# Reviewing a minibinder for an Aspergillus PRELI/MSF1 domain-containing protein

The target was a PRELI/MSF1 domain-containing protein from Aspergillus.

Target sequence: MKVFSSNCTFDYSWNEVSTANWRKYCPWNDKSTHVVGVDTLSRSVDQATGILRTERLITCDQSVPQWVLSLFGGSATSHVYEISYVDPIAKKVTMCSSNLTWSNVLNVQETVIYRPSPSKANSTDFNQEAKITALCGGWQKIKNKVEEASVERFSQNAKRGREGFEAVLEMSRRVFGEQREHEKRQLQS

Starting minibinder: MERKFRKVLIGFIVWAEEGSPEMEELLKEQKKEEPELFREFAEYMYEKHGDEEEVRKLLDRLF

Backbone model:
């Protein structure tokens, strides 16, 4: 098992981040993962805590060579299972995901946490951890190298994912800003 | 058949994707330790996918 860990701070409030939507991609399976389907399996609010729990099935297009697909009898799509928790009182978003496709060969378990930054106003801390385990039999040295390669690939995809999310946040801030200006002009008239 | 090849397949696929010299050497070491498994894997891969240039190049480097 190898662990990837990443931390950063977005210059956006927790409310902006929690509203801006989150798309989980499965970066460990190919060089580019495209989400082609998101199915909500369940959604509920815990009456005692107010915590919103959402289960999703994420379907991704894989950029995987046809010869690889034929070896496993699979399709060009892969599936990731995600559970998310939005706690509006604690101002904490937790997202836990795991691969369903190829999970008996390589398992990736990811946890992402968003919290208001304690040290910077109107900012959100992002904490990401991924545990990657090669489950195929064989040599420990090869398993270790497979896990190392998978962590490196996950790190590269995670960097692109953070950049993409920041672009979504920037666009969201523009849209909300334009809407607020429009609403202010209507009230002044 | 596919189960016994899994110990070779994942390393081979990662090597195909990255081109890592370290993974190539590890696969060659495994081949020395499990020559029968690697012979069966080679026969299967050349028959099923040997007409694919990229696969053939990788197989030729390993075997």
């Amino acid at each position: 098992m190898k662990v990837f860990s990443s931390n950063c701070t977005f210059d956006y409030s927790w409310n902006e981040v929690s509203t801006a939507n989150w798309r989980k991609y499965c970066p460990w399976n190919d060089k580019s993962t495209h989400v082609v389907g998101v199915d909500t399996l369940s959604r509920s609010v815990d009456q005692a805590t107010g915590i919103l729990r959402t289960e999703r099935l994420i379907t991704c297009d894989q950029s995987v060579p046809q010869w690889v697909l034929s070896l496993f009898g699979g399709s060009a799509t892969s599936h990731v299972y995600e559970i998310s928790y939005v706690d509006p009182i604690a101002k904490k978003v937790t997202m836990c995901s795991s691969n369903l496709t190829w999970s008996n060969v390589l398992n990736v378990q990811e946890t992402v946490i968003y919290r208001p930054s304690p040290s910077k106003a109107n900012s959100t801390d992002f904490n990401q951890e991924a545990k990657i385990t090669a489950l195929c039999g064989g040599w420990q040295k090869i398993k270790n190298k497979v896990e190392e390669a998978s962590v490196e690939r996950f790190s590269q995809n995670a960097k692109r994912g953070r950049e993409g999310f920041e672009a979504v946040l920037e666009m969201s801030r523009r849209v909300f800003g334009e809407q607020r200006e429009h609403e202010k002009r209507q009230l002044q008239s | 058949m596919e189960r016994k090849f899994r110990k070779v397949l994942i390393g081979f696929i990662v090597w195909a994707e990255e081109g890592s010299p370290e993974m190539e050497e590890l696969l060659k070491e495994q081949k020395k330790e499990e020559p029968e498994l690697f012979r069966e894997f080679a026969e299967y891969m050349y028959e099923k996918h040997g007409d694919e240039e990229e696969v053939r190049k990788l197989l030729d480097r390993l075997f």

All structures and outcomes here were computed by a predictive model, and none was tested experimentally.

## Binder helix 1 and the target's C136–W139 loop

The first step was E18V, in helix 1, and all told the variant was predicted to bind more weakly. E18 had only grazed target A149, yet with valine the binder could not be placed reliably. So marginal a contact did not explain the loss, and the starting design remained the parent sequence.

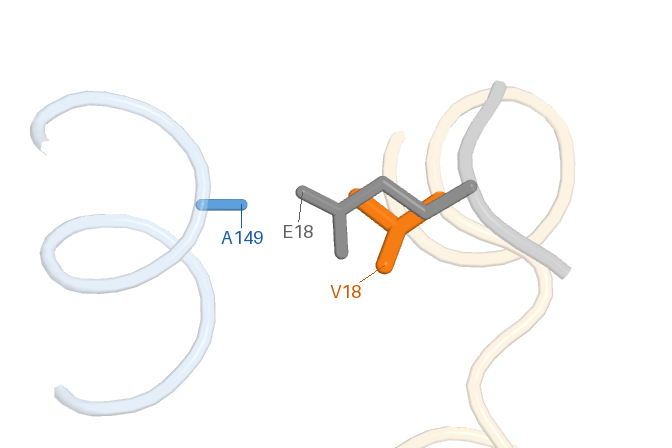
E18V near target A149, with the old side chain gray, the new one orange and target residues blue. Here and below, any dashes link polar atoms that lie close in one sampled model; some don't hold up in repeat predictions, and the text doesn't count them.

Next came K7N, also in helix 1, and its predicted effect on binding was favorable. Lysine had rested against target G137 and G138. Asparagine met target C136 and W139 and hydrogen-bonded to the G137 backbone, while binder R6 gained hydrogen bonds to the backbone of target N104 and L135. A compact side chain probably fitted this loop better. The variant became the parent sequence.

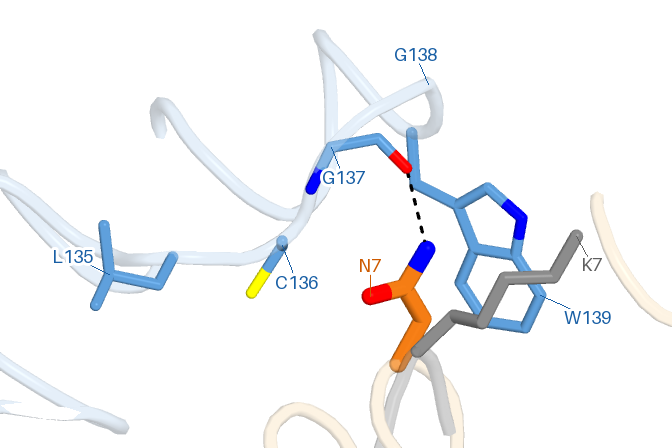
K7N beside the target loop from L135 to W139.

According to the prediction, N7L, A16V and L26F together made the binder far worse at holding the target. No dependable arrangement emerged. Leucine could not repeat N7's side-chain hydrogen bonding, and bulkier groups replaced A16, beside target W67, and L26, beside target K141, I142 and K145. Crowding was plausible, but no single change could be blamed.

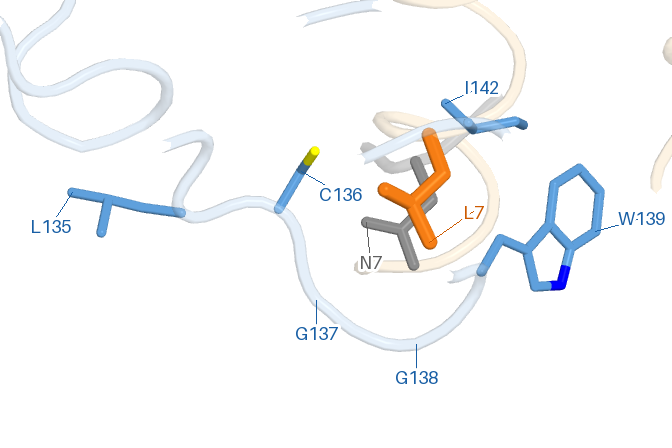
N7L with target L135 through W139 and I142.

## The target helix carrying K145 and V146

For E22S, F38H and E54D, made together, predicted binding worsened sharply. E22 in helix 2 had formed a salt bridge with target K145, though near the like charge of target E148. F38 in helix 3 had leaned on target W139, and E54 in helix 4 had brushed target W67. The variant had no trustworthy placement, perhaps through losing both a charge pair and a nonpolar ring.

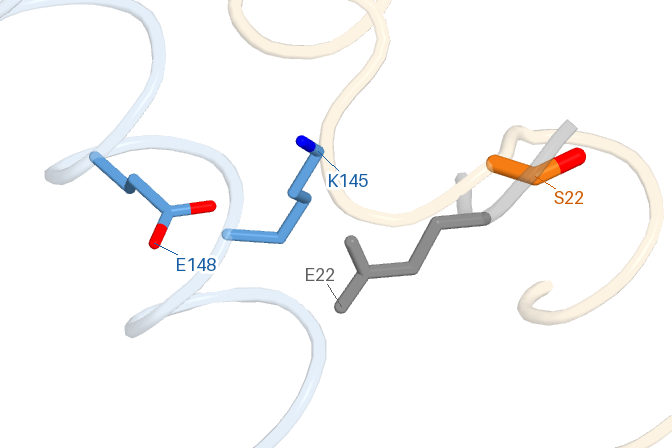
E22S near target K145 and E148, with the variant laid onto the earlier design's pose.

The following step combined I10M, E18H and E22K, and on balance the variant was expected to bind more weakly. Position 10 kept target V105 and C136 but lost V146. In the parent sequence, E18 and E22 both formed salt bridges with target K145. Both bridges disappeared, and K22 put a positive charge beside that lysine. Either the charges or the looser packing could have been responsible.

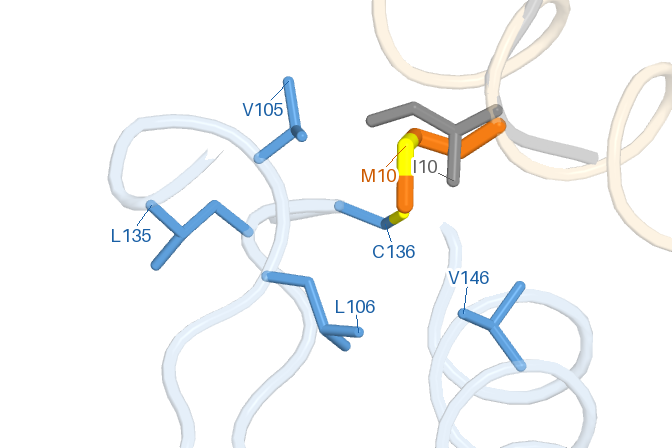
I10M among target V105, L106, L135, C136 and V146.

L26T, in helix 2, had a strongly unfavorable effect on predicted binding. Threonine still reached target K141, I142 and K145, but offered less hydrocarbon to cover the isoleucine and the lysine stems, which may have been the cost. Binder E22 also lost its salt bridge to K145, and a new one between binder E29 and K141 evidently did not compensate.

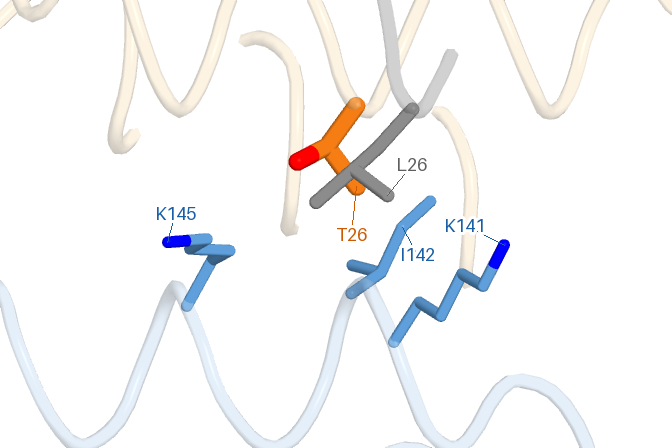
L26T against target K141, I142 and K145.

By the model's estimate, V14T in helix 1 made the binder better at holding the target. Both side chains touched target V146, so the contacts did not explain the gain. Threonine has valine's shape with a hydroxyl replacing one methyl, which might suit a partly exposed position. T14 joined the parent sequence.

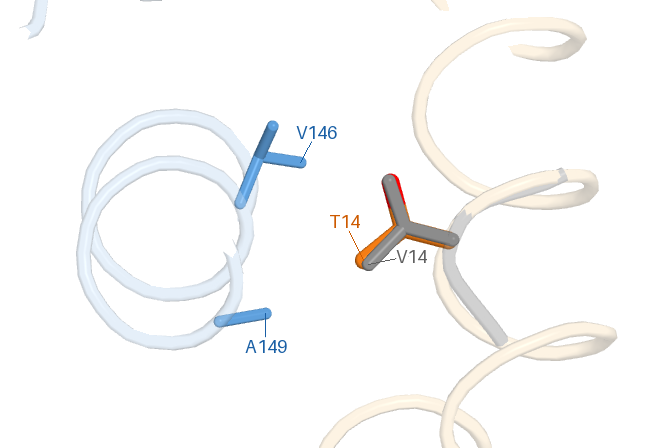
V14T beside target V146 and A149.

## The target's tryptophans and binder helix 2

With L37W, in helix 3, modelled binding worsened greatly. The new ring met target W139, as leucine had, but binder R6 lost its hydrogen bond to the backbone of target L135. The larger side chain may have nudged the binder away from its fit along the loop.

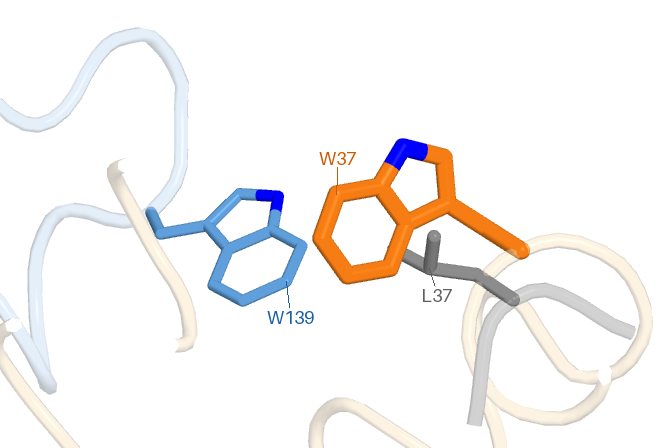
L37W next to target W139.

The F12H variant, altered in helix 1, was predicted overall to bind far more weakly. Phenylalanine had lain against target W67, whereas the smaller, more polar histidine held no lasting contact. Binder E54 and L58 now reached W67, but I13 lost target F72, Y44 lost target L71, and R6 lost its bond to target L135. This suggested that the nonpolar ring helped seat the whole helix.

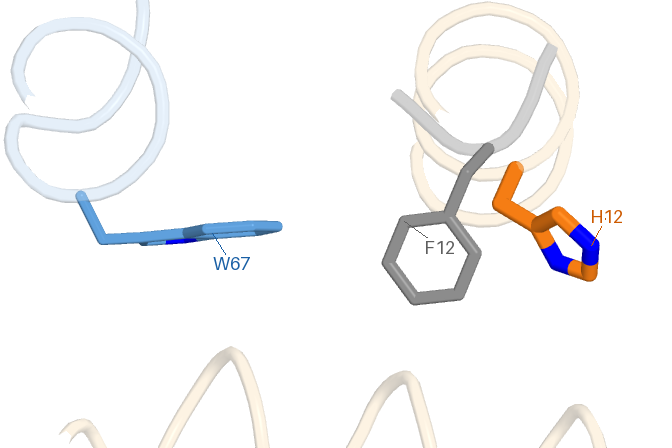
F12H near target W67.

For M23K, in helix 2, the computed effect on binding was very unfavorable. Methionine had nestled against target K145 and V146, and with lysine the model settled on no reliable complex. Placing a positive charge on a nonpolar patch, beside another lysine, was the likely problem.

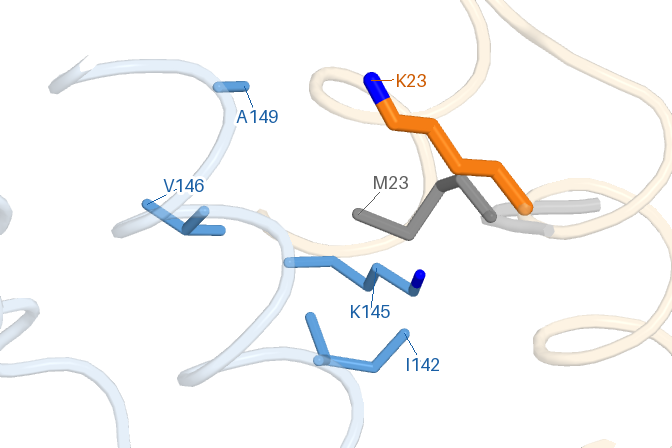
M23K with target I142, K145, V146 and A149.

## Binder helix 1 and target F72

The prediction had L9A, I13A and Q30R together making the binder better at holding the target. A9 kept target L71 and added F72, while A13 kept F72 but gave up target W67 and V68. Binder M1 newly reached L71 and F72, and I10 also reached F72, as though smaller side chains let helix 1 settle closer. In helix 2, R30 retained glutamine's contacts with target W139 and I142, although binder E34 packed less against W139. No change was tested alone, and all three entered the parent sequence.

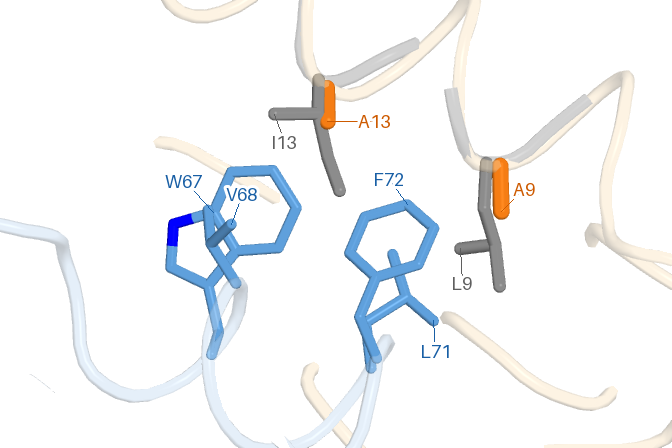
L9A and I13A facing target W67, V68, L71 and F72.

When R6L, T14H and E18G were combined in helix 1, predicted binding worsened. L6 touched target F72 in place of arginine's hydrogen bonds to the backbone of target N104 and L135. H14 stayed against target V146, and G18 gave up the salt bridge to target K145. Lost polar contacts or glycine's tendency to loosen a helix could each have contributed.

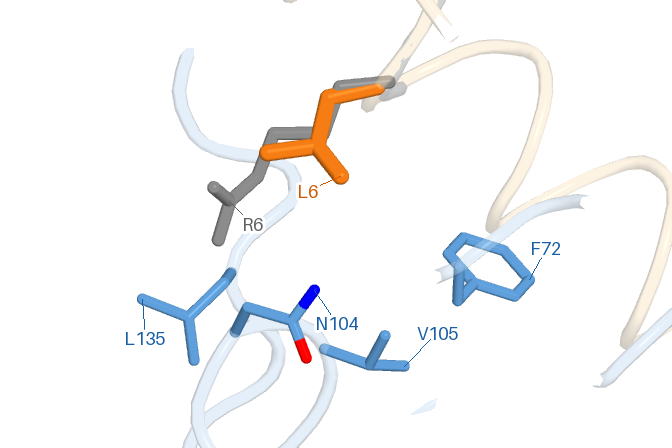
R6L with target F72, N104, V105 and L135.

## Around target W139

F38G, in helix 3, left a variant that was expected to bind much more weakly. Glycine had no side chain to replace the ring against target W139. Binder L37 lost that tryptophan too, E34 lost its hydrogen bond to it, and E18 lost its salt bridge to target K145. F38 therefore seemed to support its neighbors as well as touching the target.

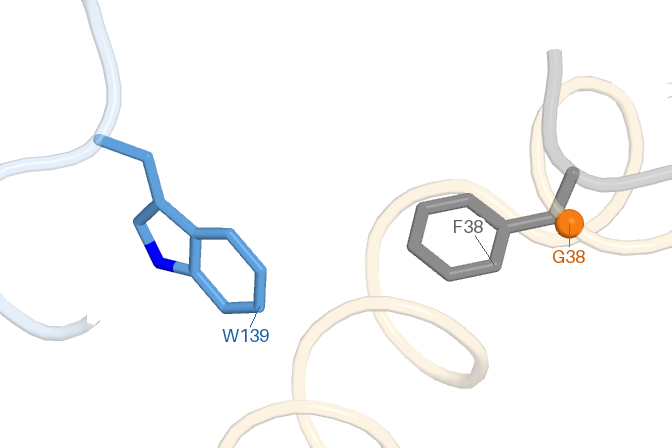
F38G near target W139.

The effect of N7P on predicted binding was roughly neutral. Proline kept target C136 and W139 without the hydrogen bond to target G137. The bonds from binder R6 to target N104 and from binder E34 to W139 also disappeared. A compact fit at position 7 thus appeared to matter more than its hydrogen bond. The parent sequence kept N7.

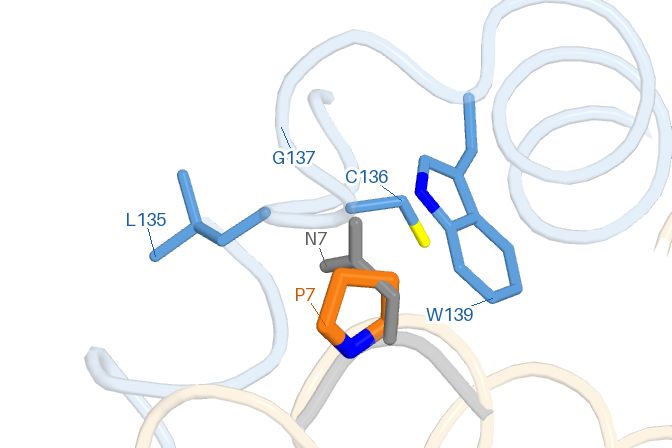
N7P beside target L135, C136, G137 and W139.

In the model, L27F in helix 2 made the binder far worse at holding the target. Phenylalanine pressed against target I142, which leucine had only skimmed, but binder M23 lost I142 and A13 lost target F72. The added bulk probably displaced better-fitting neighbors.

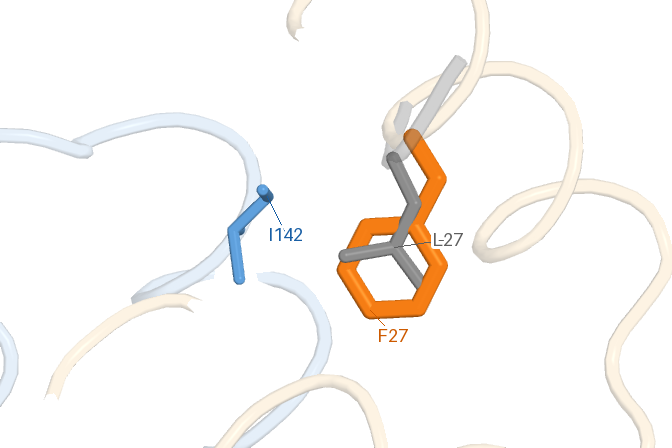
L27F next to target I142.

With N7K, E22Y and E34S together, computed binding deteriorated severely. The complex could not be modelled with any certainty. Position 7 returned to the lysine that had fared worse earlier, tyrosine removed E22's charge pairing with target K145, and serine shortened the binder loop residue that had hydrogen-bonded to target W139. Their separate costs remained unknown.

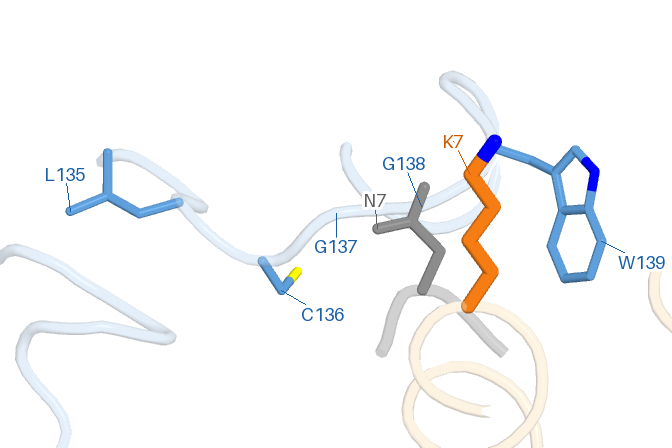
N7K along the target loop from L135 to W139.

Taken as a whole, the R30V variant was predicted to bind far more weakly. Valine, in helix 2, still touched target W139 but no longer reached I142, and binder E34 lost its hydrogen bond to W139. Since glutamine and arginine had both spanned W139 and I142, length seemed important here, and valine's branching may also have suited the helix poorly.

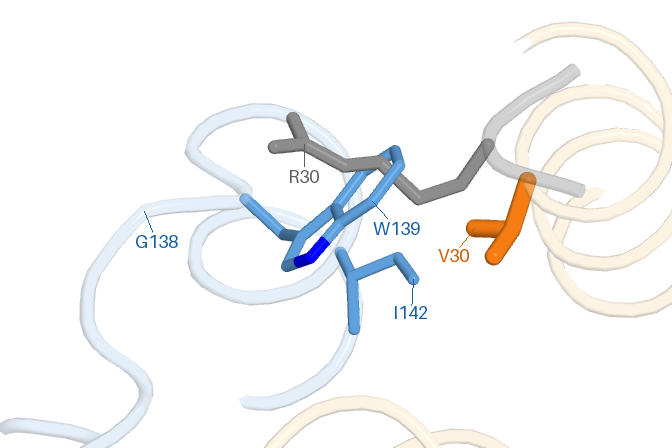
R30V with target G138, W139 and I142.

## What the target wants from a binder

The best design carried K7N, L9A, I13A, V14T and Q30R. Its predicted binding was far better than the starting design's, and its interface was modelled with confidence.

Final sequence: MERKFRNVAIGFATWAEEGSPEMEELLKERKKEEPELFREFAEYMYEKHGDEEEVRKLLDRLF

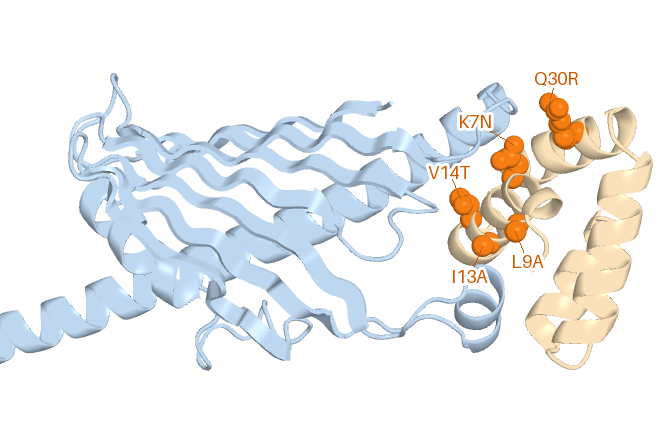
The whole final complex, with the target pale blue, the binder pale orange and side chains that differ from the start as orange spheres.

The predictions favored nonpolar cover for both target tryptophans: binder F12 against W67, supported by A16, M45, H49 and V55, and binder L37 and F38 against W139. A long side chain at binder position 30 spanned target W139 and I142. Binder M23 and L26 supplied hydrocarbon along the target's K141–V146 stretch, where binder I10 and T14 also met V146. Facing target L71 and F72, alanines at binder positions 9 and 13 were favored, though only in combination with R30.

The preferred models paired binder E18 and E22 with target K145, and binder E17 with target R153, although E17 was never varied. Along the target's loops they favored a compact asparagine or proline at binder position 7, with binder R6 bonding to the backbone.

The predictions argued against larger aromatics at binder positions 27 and 37, polar replacements at 12 and 26, lysine at 23, valine at 18, and short substitutes at 30 and 38. A fuller contact at one position did not help when its neighbors lost theirs.